# An antibody Fv against a helix and loop of an ASCH domain

The antibody covers a short helix and its neighbouring loops on an ASCH domain-containing protein. This surface mixes exposed tryptophans and arginines with a stretch rich in glycine and proline.

Target: MKALSIMQPWAWLIVNGHKAIENRNWRCHYRGPVLIHAGKKVDTWARADLWRGRHPVTGAPIALDLPDAFDRGGIVGEAEIVDCVERSDDPWFVGRFGIVLRNARPLPFRPCKGALGFFEPKFEEA

Starting Fv: VH: QVQLVQSGAEVKKPGSSVKVSCKASGGSFSDSIISWVRQAPGQGLEYLGWILPELDLAKYNEKFKGRVTITADKSTSTAYMELSSLRSEDTAVYYCAREKGAFPYAKGPFAYWGQGTMVTVSS VL: DVVMTQSPLSLPVTLGQPASISCRSSQSLSEDDSEPLLYWFQQRPGQSPRRLIYKVSERDSGVPDRFSGSGSGTDFTLKISRVEAEDVGVYYCMQLGEKTSTFGQGTKLEIK

Here is the predicted structure of the unmutated complex.
Amino acid sequence: MKALSIMQPWAWLIVNGHKAIENRNWRCHYRGPVLIHAGKKVDTWARADLWRGRHPVTGAPIALDLPDAFDRGGIVGEAEIVDCVERSDDPWFVGRFGIVLRNARPLPFRPCKGALGFFEPKFEEA
Amino acid sequence: QVQLVQSGAEVKKPGSSVKVSCKASGGSFSDSIISWVRQAPGQGLEYLGWILPELDLAKYNEKFKGRVTITADKSTSTAYMELSSLRSEDTAVYYCAREKGAFPYAKGPFAYWGQGTMVTVSS
Amino acid sequence: DVVMTQSPLSLPVTLGQPASISCRSSQSLSEDDSEPLLYWFQQRPGQSPRRLIYKVSERDSGVPDRFSGSGSGTDFTLKISRVEAEDVGVYYCMQLGEKTSTFGQGTKLEIK
Repeated sequence: MKALSIMQPWAWLIVNGHKAIENRNWRCHYRGPVLIHAGKKVDTWARADLWRGRHPVTGAPIALDLPDAFDRGGIVGEAEIVDCVERSDDPWFVGRFGIVLRNARPLPFRPCKGALGFFEPKFEEA
Repeated sequence: QVQLVQSGAEVKKPGSSVKVSCKASGGSFSDSIISWVRQAPGQGLEYLGWILPELDLAKYNEKFKGRVTITADKSTSTAYMELSSLRSEDTAVYYCAREKGAFPYAKGPFAYWGQGTMVTVSS
Repeated sequence: DVVMTQSPLSLPVTLGQPASISCRSSQSLSEDDSEPLLYWFQQRPGQSPRRLIYKVSERDSGVPDRFSGSGSGTDFTLKISRVEAEDVGVYYCMQLGEKTSTFGQGTKLEIK
């Protein structure tokens, strides 16, 4: 199953249904199920904004029930890619292309390495 | 164009309370974090807490939790910091400071400072 | 809590010469290559603090280019390439955590 690596806190926002668009500088042709991988690098400004009740794109107040710490370096959820747009009024859309996601849900954290673009995750044996 | 104007100096007795005001002008008040910092004479800066007025969301330095209350009045664009059970070591200049935006304009907190309010606690 | 330690605490400098102020945190501010939320402030005598540097190295609007910030992990530095008379004051570093902020104890810059 394909996975897509996303920095925290953005991965958390996606899998918990707060953000339905992933910004990229490339056009996505894939449609179907995708695993959401949380990268090891964190967007520290976005994390600080969310903790302080701020929408990290618009700056507007946003009240979320945030975890004490974001999971990093593994699978955090799943979603379905249904579209890729170049224009959107979605406040989360800021990139050249927006990958539109639906049916996002969190999954139990499962460590694995990430990669650029789409990749097939490789897990250690349980 | 953002300006923060604080209330005047105060002299207080130990055991009493003080409430310092910080009136903001320029920019949007309700969706900007106002932080509070103090500076004892000849000493450094010490963080007290912040408020986001739109959500009535305030967080405090644990050192002061239980003694500090930070509030905001959106209709007057004014934030308040109240410190109770005053003692001599609370003698300081109290500053408010306002942030400058979030991502993508995220230069972060303490971008604009008030002029300071001297609070003297003496017996 | 993260403790911020500055050195030196007193820094006499000859006009026109460089100055360097160190700031060390008790915990790394670079979590797995995360960008540190590290700031520098200047407080001239009798004035409110003024933000100089945000995000380790970014100068605020109106801050002269003789001021520069650098560092990562636990070690951060503010440099002034050529000290001018107007640079006299106390300099503070600060880390912005998710739940709390802490300042260094300050470095008093003087012209000798």

Numbering runs sequentially along each chain, without an antibody scheme. At the start, the light chain meets the target helix around W45, R47 and W51, while the heavy chain mainly covers R52 at the helix end and the loop from G53 to A63. All structures and outcomes here come from prediction, with nothing measured at the bench. Each candidate is built on, and compared with, the best design so far, called the parent.

## The heavy chain at the helix end

The first candidate is heavy L52W + light S34M. The leucine rests on target G53, and the serine grazes target V42 and T44. The modelled interaction gets much weaker, and the Fv has no reliable placement. A glycine offers little but backbone, so an indole may not fit here, though the methionine could also be responsible.

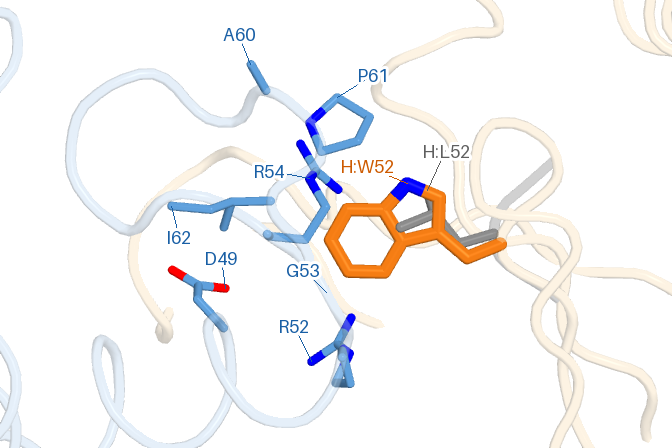
Heavy L52W is laid onto the parent's pose near target R52, G53, R54 and P61, with the old side chain gray, the new one orange and the target's residues blue. Throughout, dashed lines are the polar contacts of just the one model drawn; the text counts only contacts that most of the models share.

Heavy I33W replaces a CDR-H1 isoleucine that lies against target R52. This mutation alone greatly weakens the modelled interaction. There is no trustworthy pose to inspect, but the space beside the arginine probably suits a compact side chain better than a broad ring.

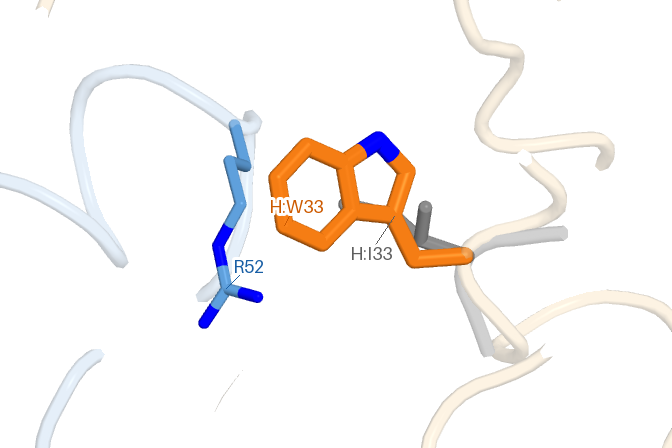
Heavy I33W is shown beside target R52.

In heavy L57F + heavy F103W, the original leucine skims target R52 and G53, and the phenylalanine sits on target P56. The modelled interaction is far weaker, with no convincing arrangement of the complex. Both mutations add bulk along the target loop, so crowding at either is plausible.

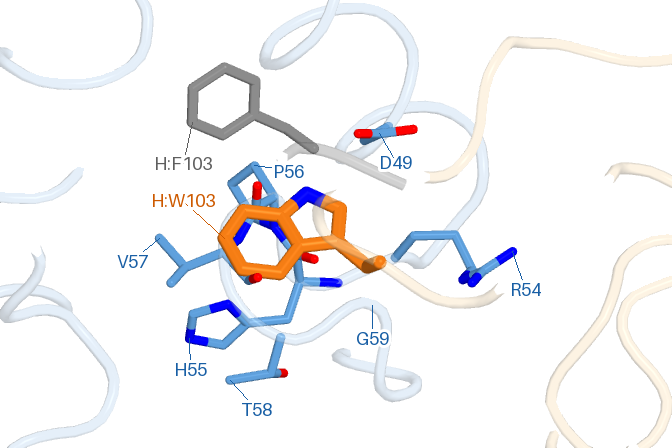
Heavy F103W is laid onto the parent's pose beside target D49 and R54 through G59.

## The helix face and its margins

Next is light Y39W + light E98D. The tyrosine just reaches target W45, while the glutamate lies against target R47 and W51 and forms a salt bridge with the arginine. The modelled interaction gets stronger, and this candidate becomes the parent. Aspartate keeps the same contacts on a shorter side chain, and the new tryptophan finds no consistent target partner. The contacts do not explain the gain or show which mutation supplies it.

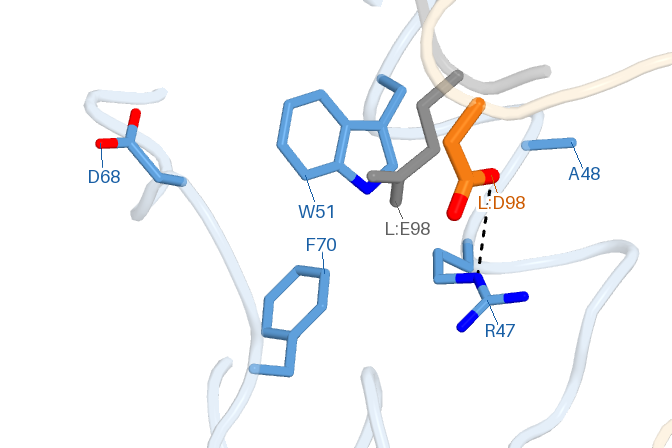
Light E98D is shown with target R47, A48, W51 and D68.

Heavy I33W + heavy K59V revisits the isoleucine on target R52 and also changes a lysine at the edge of target W51. The result is a much weaker modelled interaction and an unsettled pose. Heavy I33W was harmful alone and could account for this, so little can be said about the valine.

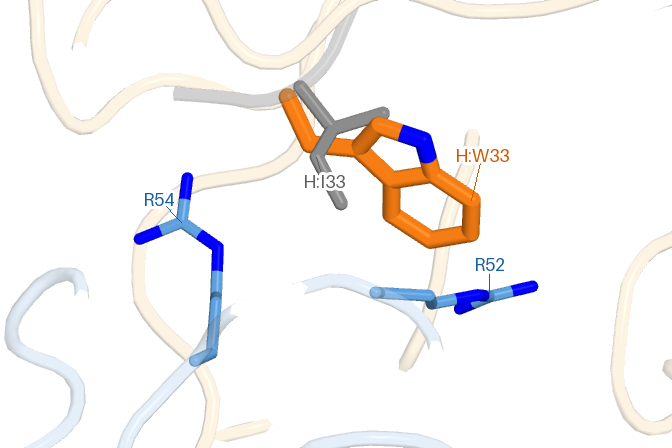
Heavy I33W is shown near target R52 and R54.

Heavy F103W + light L37V changes a phenylalanine that now only brushes target G59 and a leucine resting on target W45. The modelled interaction weakens. The tryptophan lies against target V57 and G59, and the valine still meets W45. Heavy Y105 also gains packing and a hydrogen bond with target R52, and heavy A106 picks up target W45. These added contacts do not account for the loss; perhaps the shorter valine covers the target indole less well.

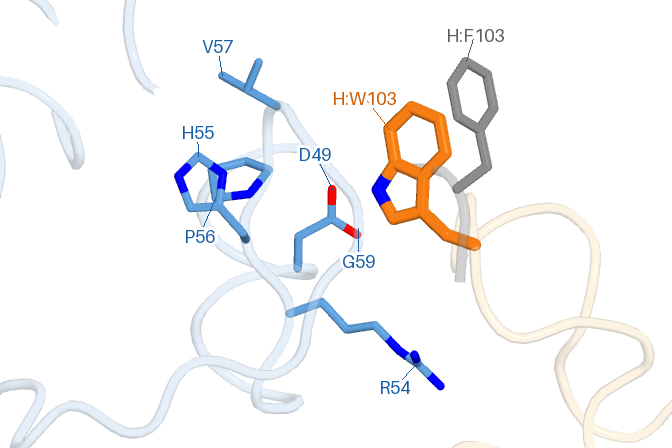
Heavy F103W is shown along target P56, V57 and G59.

Light E35D shortens a CDR-L1 acid that makes glancing contact with target T44 and W45. The modelled interaction is essentially unchanged, so the parent stays. The aspartate settles against target W45, while heavy F103 gains contact with target W45 and D49, including a backbone hydrogen bond to the latter. With the charge preserved, the two arrangements may simply be equivalent.

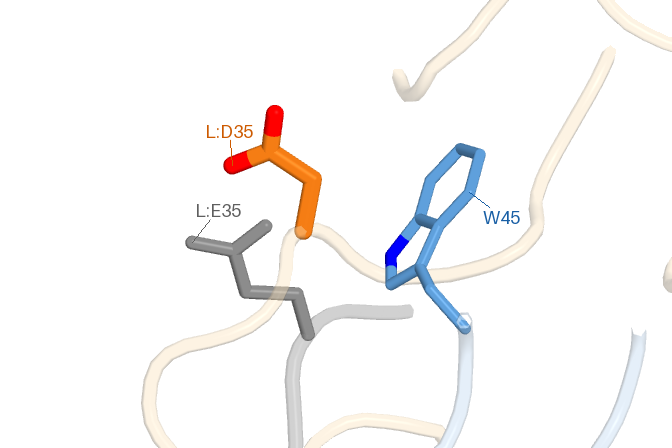
Light E35D is shown at target W45, with the parent laid onto the new pose.

Light L96Y replaces a CDR-L3 leucine that leans on target R52. This strengthens the modelled interaction, and the mutation is carried forward. The tyrosine keeps that packing, extends to target A48 and hydrogen-bonds to R52, although light D98 stops packing against target W51. Tyrosine likely suits the arginine's mixed character, offering a ring to lie along it and a hydroxyl for polar contact.

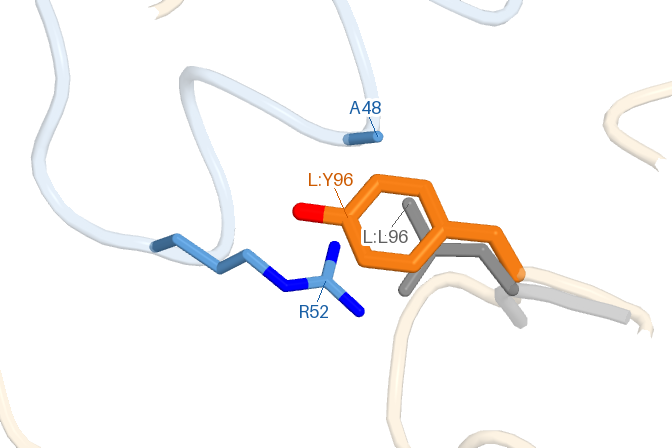
Light L96Y is shown with target A48 and R52.

## The loop around target P61 and the patch at W51

Heavy L55H + light D98Q + light K99V spans both chains. The leucine covers target G53, P61 and A63. The aspartate packs and pairs its charge with target R47 and has a backbone hydrogen bond to target W51, against which the lysine lies. The modelled interaction weakens sharply, leaving no dependable pose. Losing a salt bridge and putting a polar ring on a nonpolar patch are both plausible costs, but they cannot be separated.

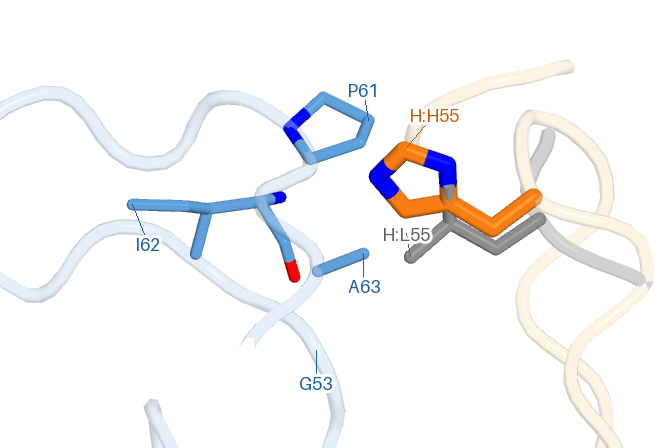
Heavy L55H is shown against target G53, P61, I62 and A63.

Heavy L55H + heavy P104F + light K99F changes the same leucine on the target loop and the same lysine on target W51, plus a proline that grazes target P56. Again the modelled interaction is far weaker and the placement uncertain. The acid at light 98 is intact this time, which casts suspicion on the shared positions, though replacing the proline could also reshape CDR-H3.

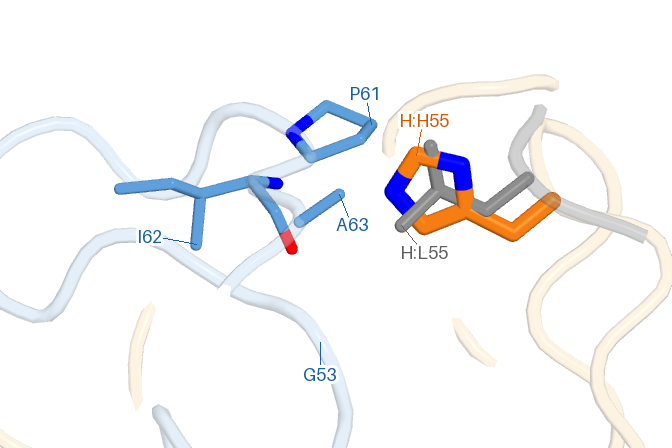
Target G53 and P61 through A63 are drawn around heavy L55H.

## Target W45, the arginines and the adjoining loop

Light W39L + light Y96Q alters a tryptophan that, in this parent, contacts target W45, together with the tyrosine on target A48 and R52. A large drop in the modelled interaction follows, and no clear pose emerges. Glutamine can still form hydrogen bonds, so the loss suggests that aromatic surface matters at one or both positions.

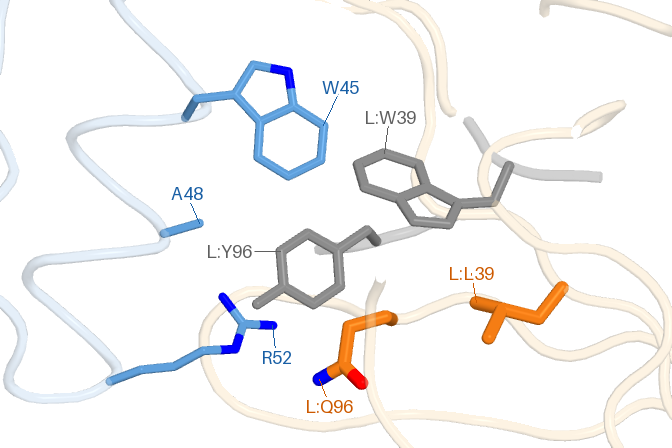
Light Y96Q and light W39L are shown with target W45, A48 and R52.

In heavy E54D + heavy P104L + light K55Q, the glutamate starts against target P61, the proline at the fringe of target P56, and the lysine on target W45. The modelled interaction becomes much weaker, with a pose too uncertain to read. Both candidates that replace heavy P104 fare badly, consistent with the proline holding the loop's shape, but neither isolates it.

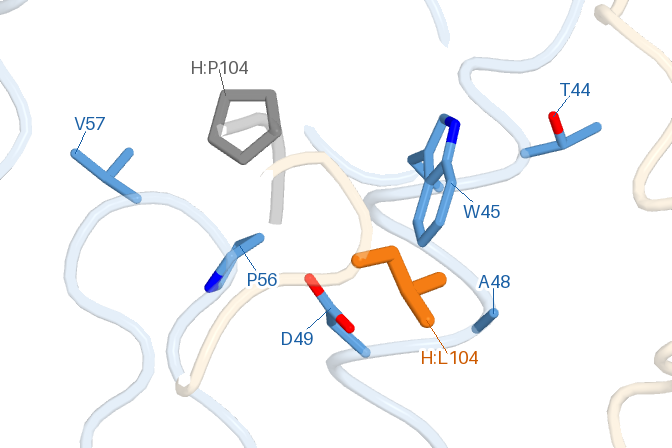
Heavy P104L is laid onto the parent's pose near target W45, D49, P56 and V57.

Heavy L52A + light E31I trims a leucine spanning target G53, R54 and P61 and replaces a glutamate paired with target R72. The pair weakens the modelled interaction severely, and the Fv cannot be placed with confidence. Lost packing, lost charge pairing or both are likely causes.

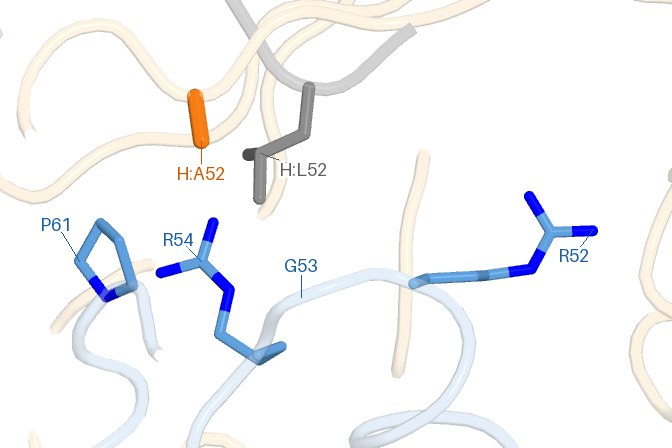
Heavy L52A is shown with target R52, G53, R54 and P61.

Light K55L + light D98E + light S101T changes the lysine on target W45, the aspartate at target R47 and W51, and a serine that only skims target R52. The modelled interaction gets stronger, and all three mutations are kept. The leucine stays on target W45, the restored glutamate bridges to R47 and makes a backbone hydrogen bond to R52, and the threonine also hydrogen-bonds to R52.

Across the interface, heavy F103 gains target T58 and G59, and heavy Y105 gains target R54. Heavy D31 loses its packing with target P61, as does heavy L55 with target G53. A nonpolar neighbour for the indole and more hydrogen bonding around the arginine could both help, but no single mutation can take the credit.

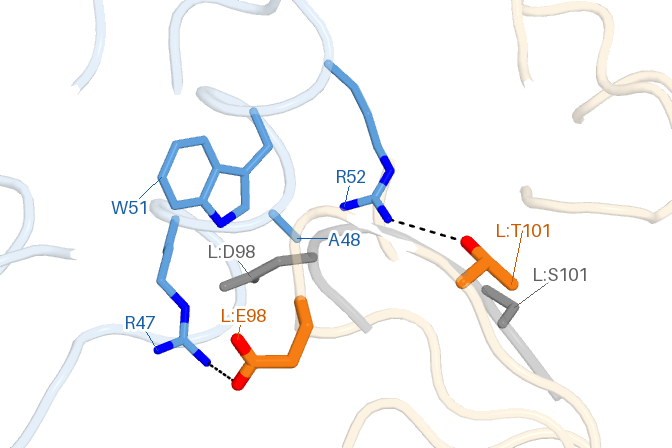
Light D98E and light S101T are shown with target R47, A48, W51 and R52.

## The interface as a whole

That candidate is the best overall, with a modelled interaction far stronger than at the start and a moderately confident predicted interface. It carries light Y39W + K55L + L96Y + S101T. Light 98 is glutamate again, and the heavy chain is unchanged.

Final Fv: VH: QVQLVQSGAEVKKPGSSVKVSCKASGGSFSDSIISWVRQAPGQGLEYLGWILPELDLAKYNEKFKGRVTITADKSTSTAYMELSSLRSEDTAVYYCAREKGAFPYAKGPFAYWGQGTMVTVSS VL: DVVMTQSPLSLPVTLGQPASISCRSSQSLSEDDSEPLLWWFQQRPGQSPRRLIYLVSERDSGVPDRFSGSGSGTDFTLKISRVEAEDVGVYYCMQYGEKTTTFGQGTKLEIK

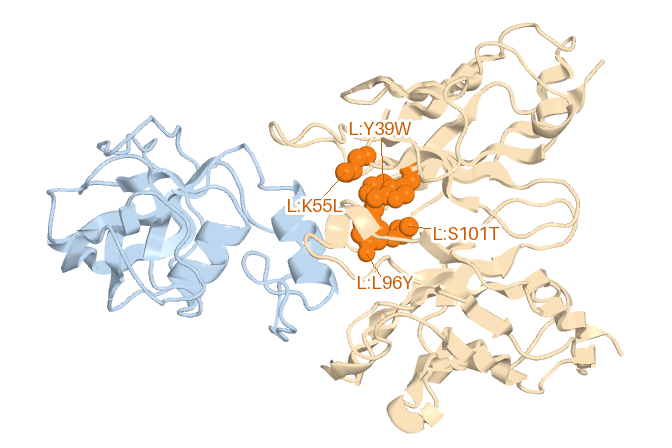
The final complex is shown with the target pale blue, the binder pale orange and the side chains that differ from the start as orange spheres.

The predictions favor surrounding target R52 with both packing and hydrogen bonds. Tyrosine at light 96 has the clearest support, accompanied by light T101, heavy W50 and a compact heavy I33. They also favor nonpolar cover for target W45 from light L37 and L55. Charges are matched along the rim: either acid at light 98 pairs with target R47, light E31 with target R47 and R72, and light K99 with target D68 while lying on W51.

On the target loop, the predictions favor keeping the leucines at heavy 52 and 55, the aromatics at heavy 103 and 105 with the proline between them, and heavy E99 opposite target R54. They argue directly against tryptophan at heavy 33. More tentatively, because those mutations came in combinations, they argue against resizing the heavy chain's contact residues, stripping the aromatics from light 39 and 96, or neutralizing the acids that face the target's arginines.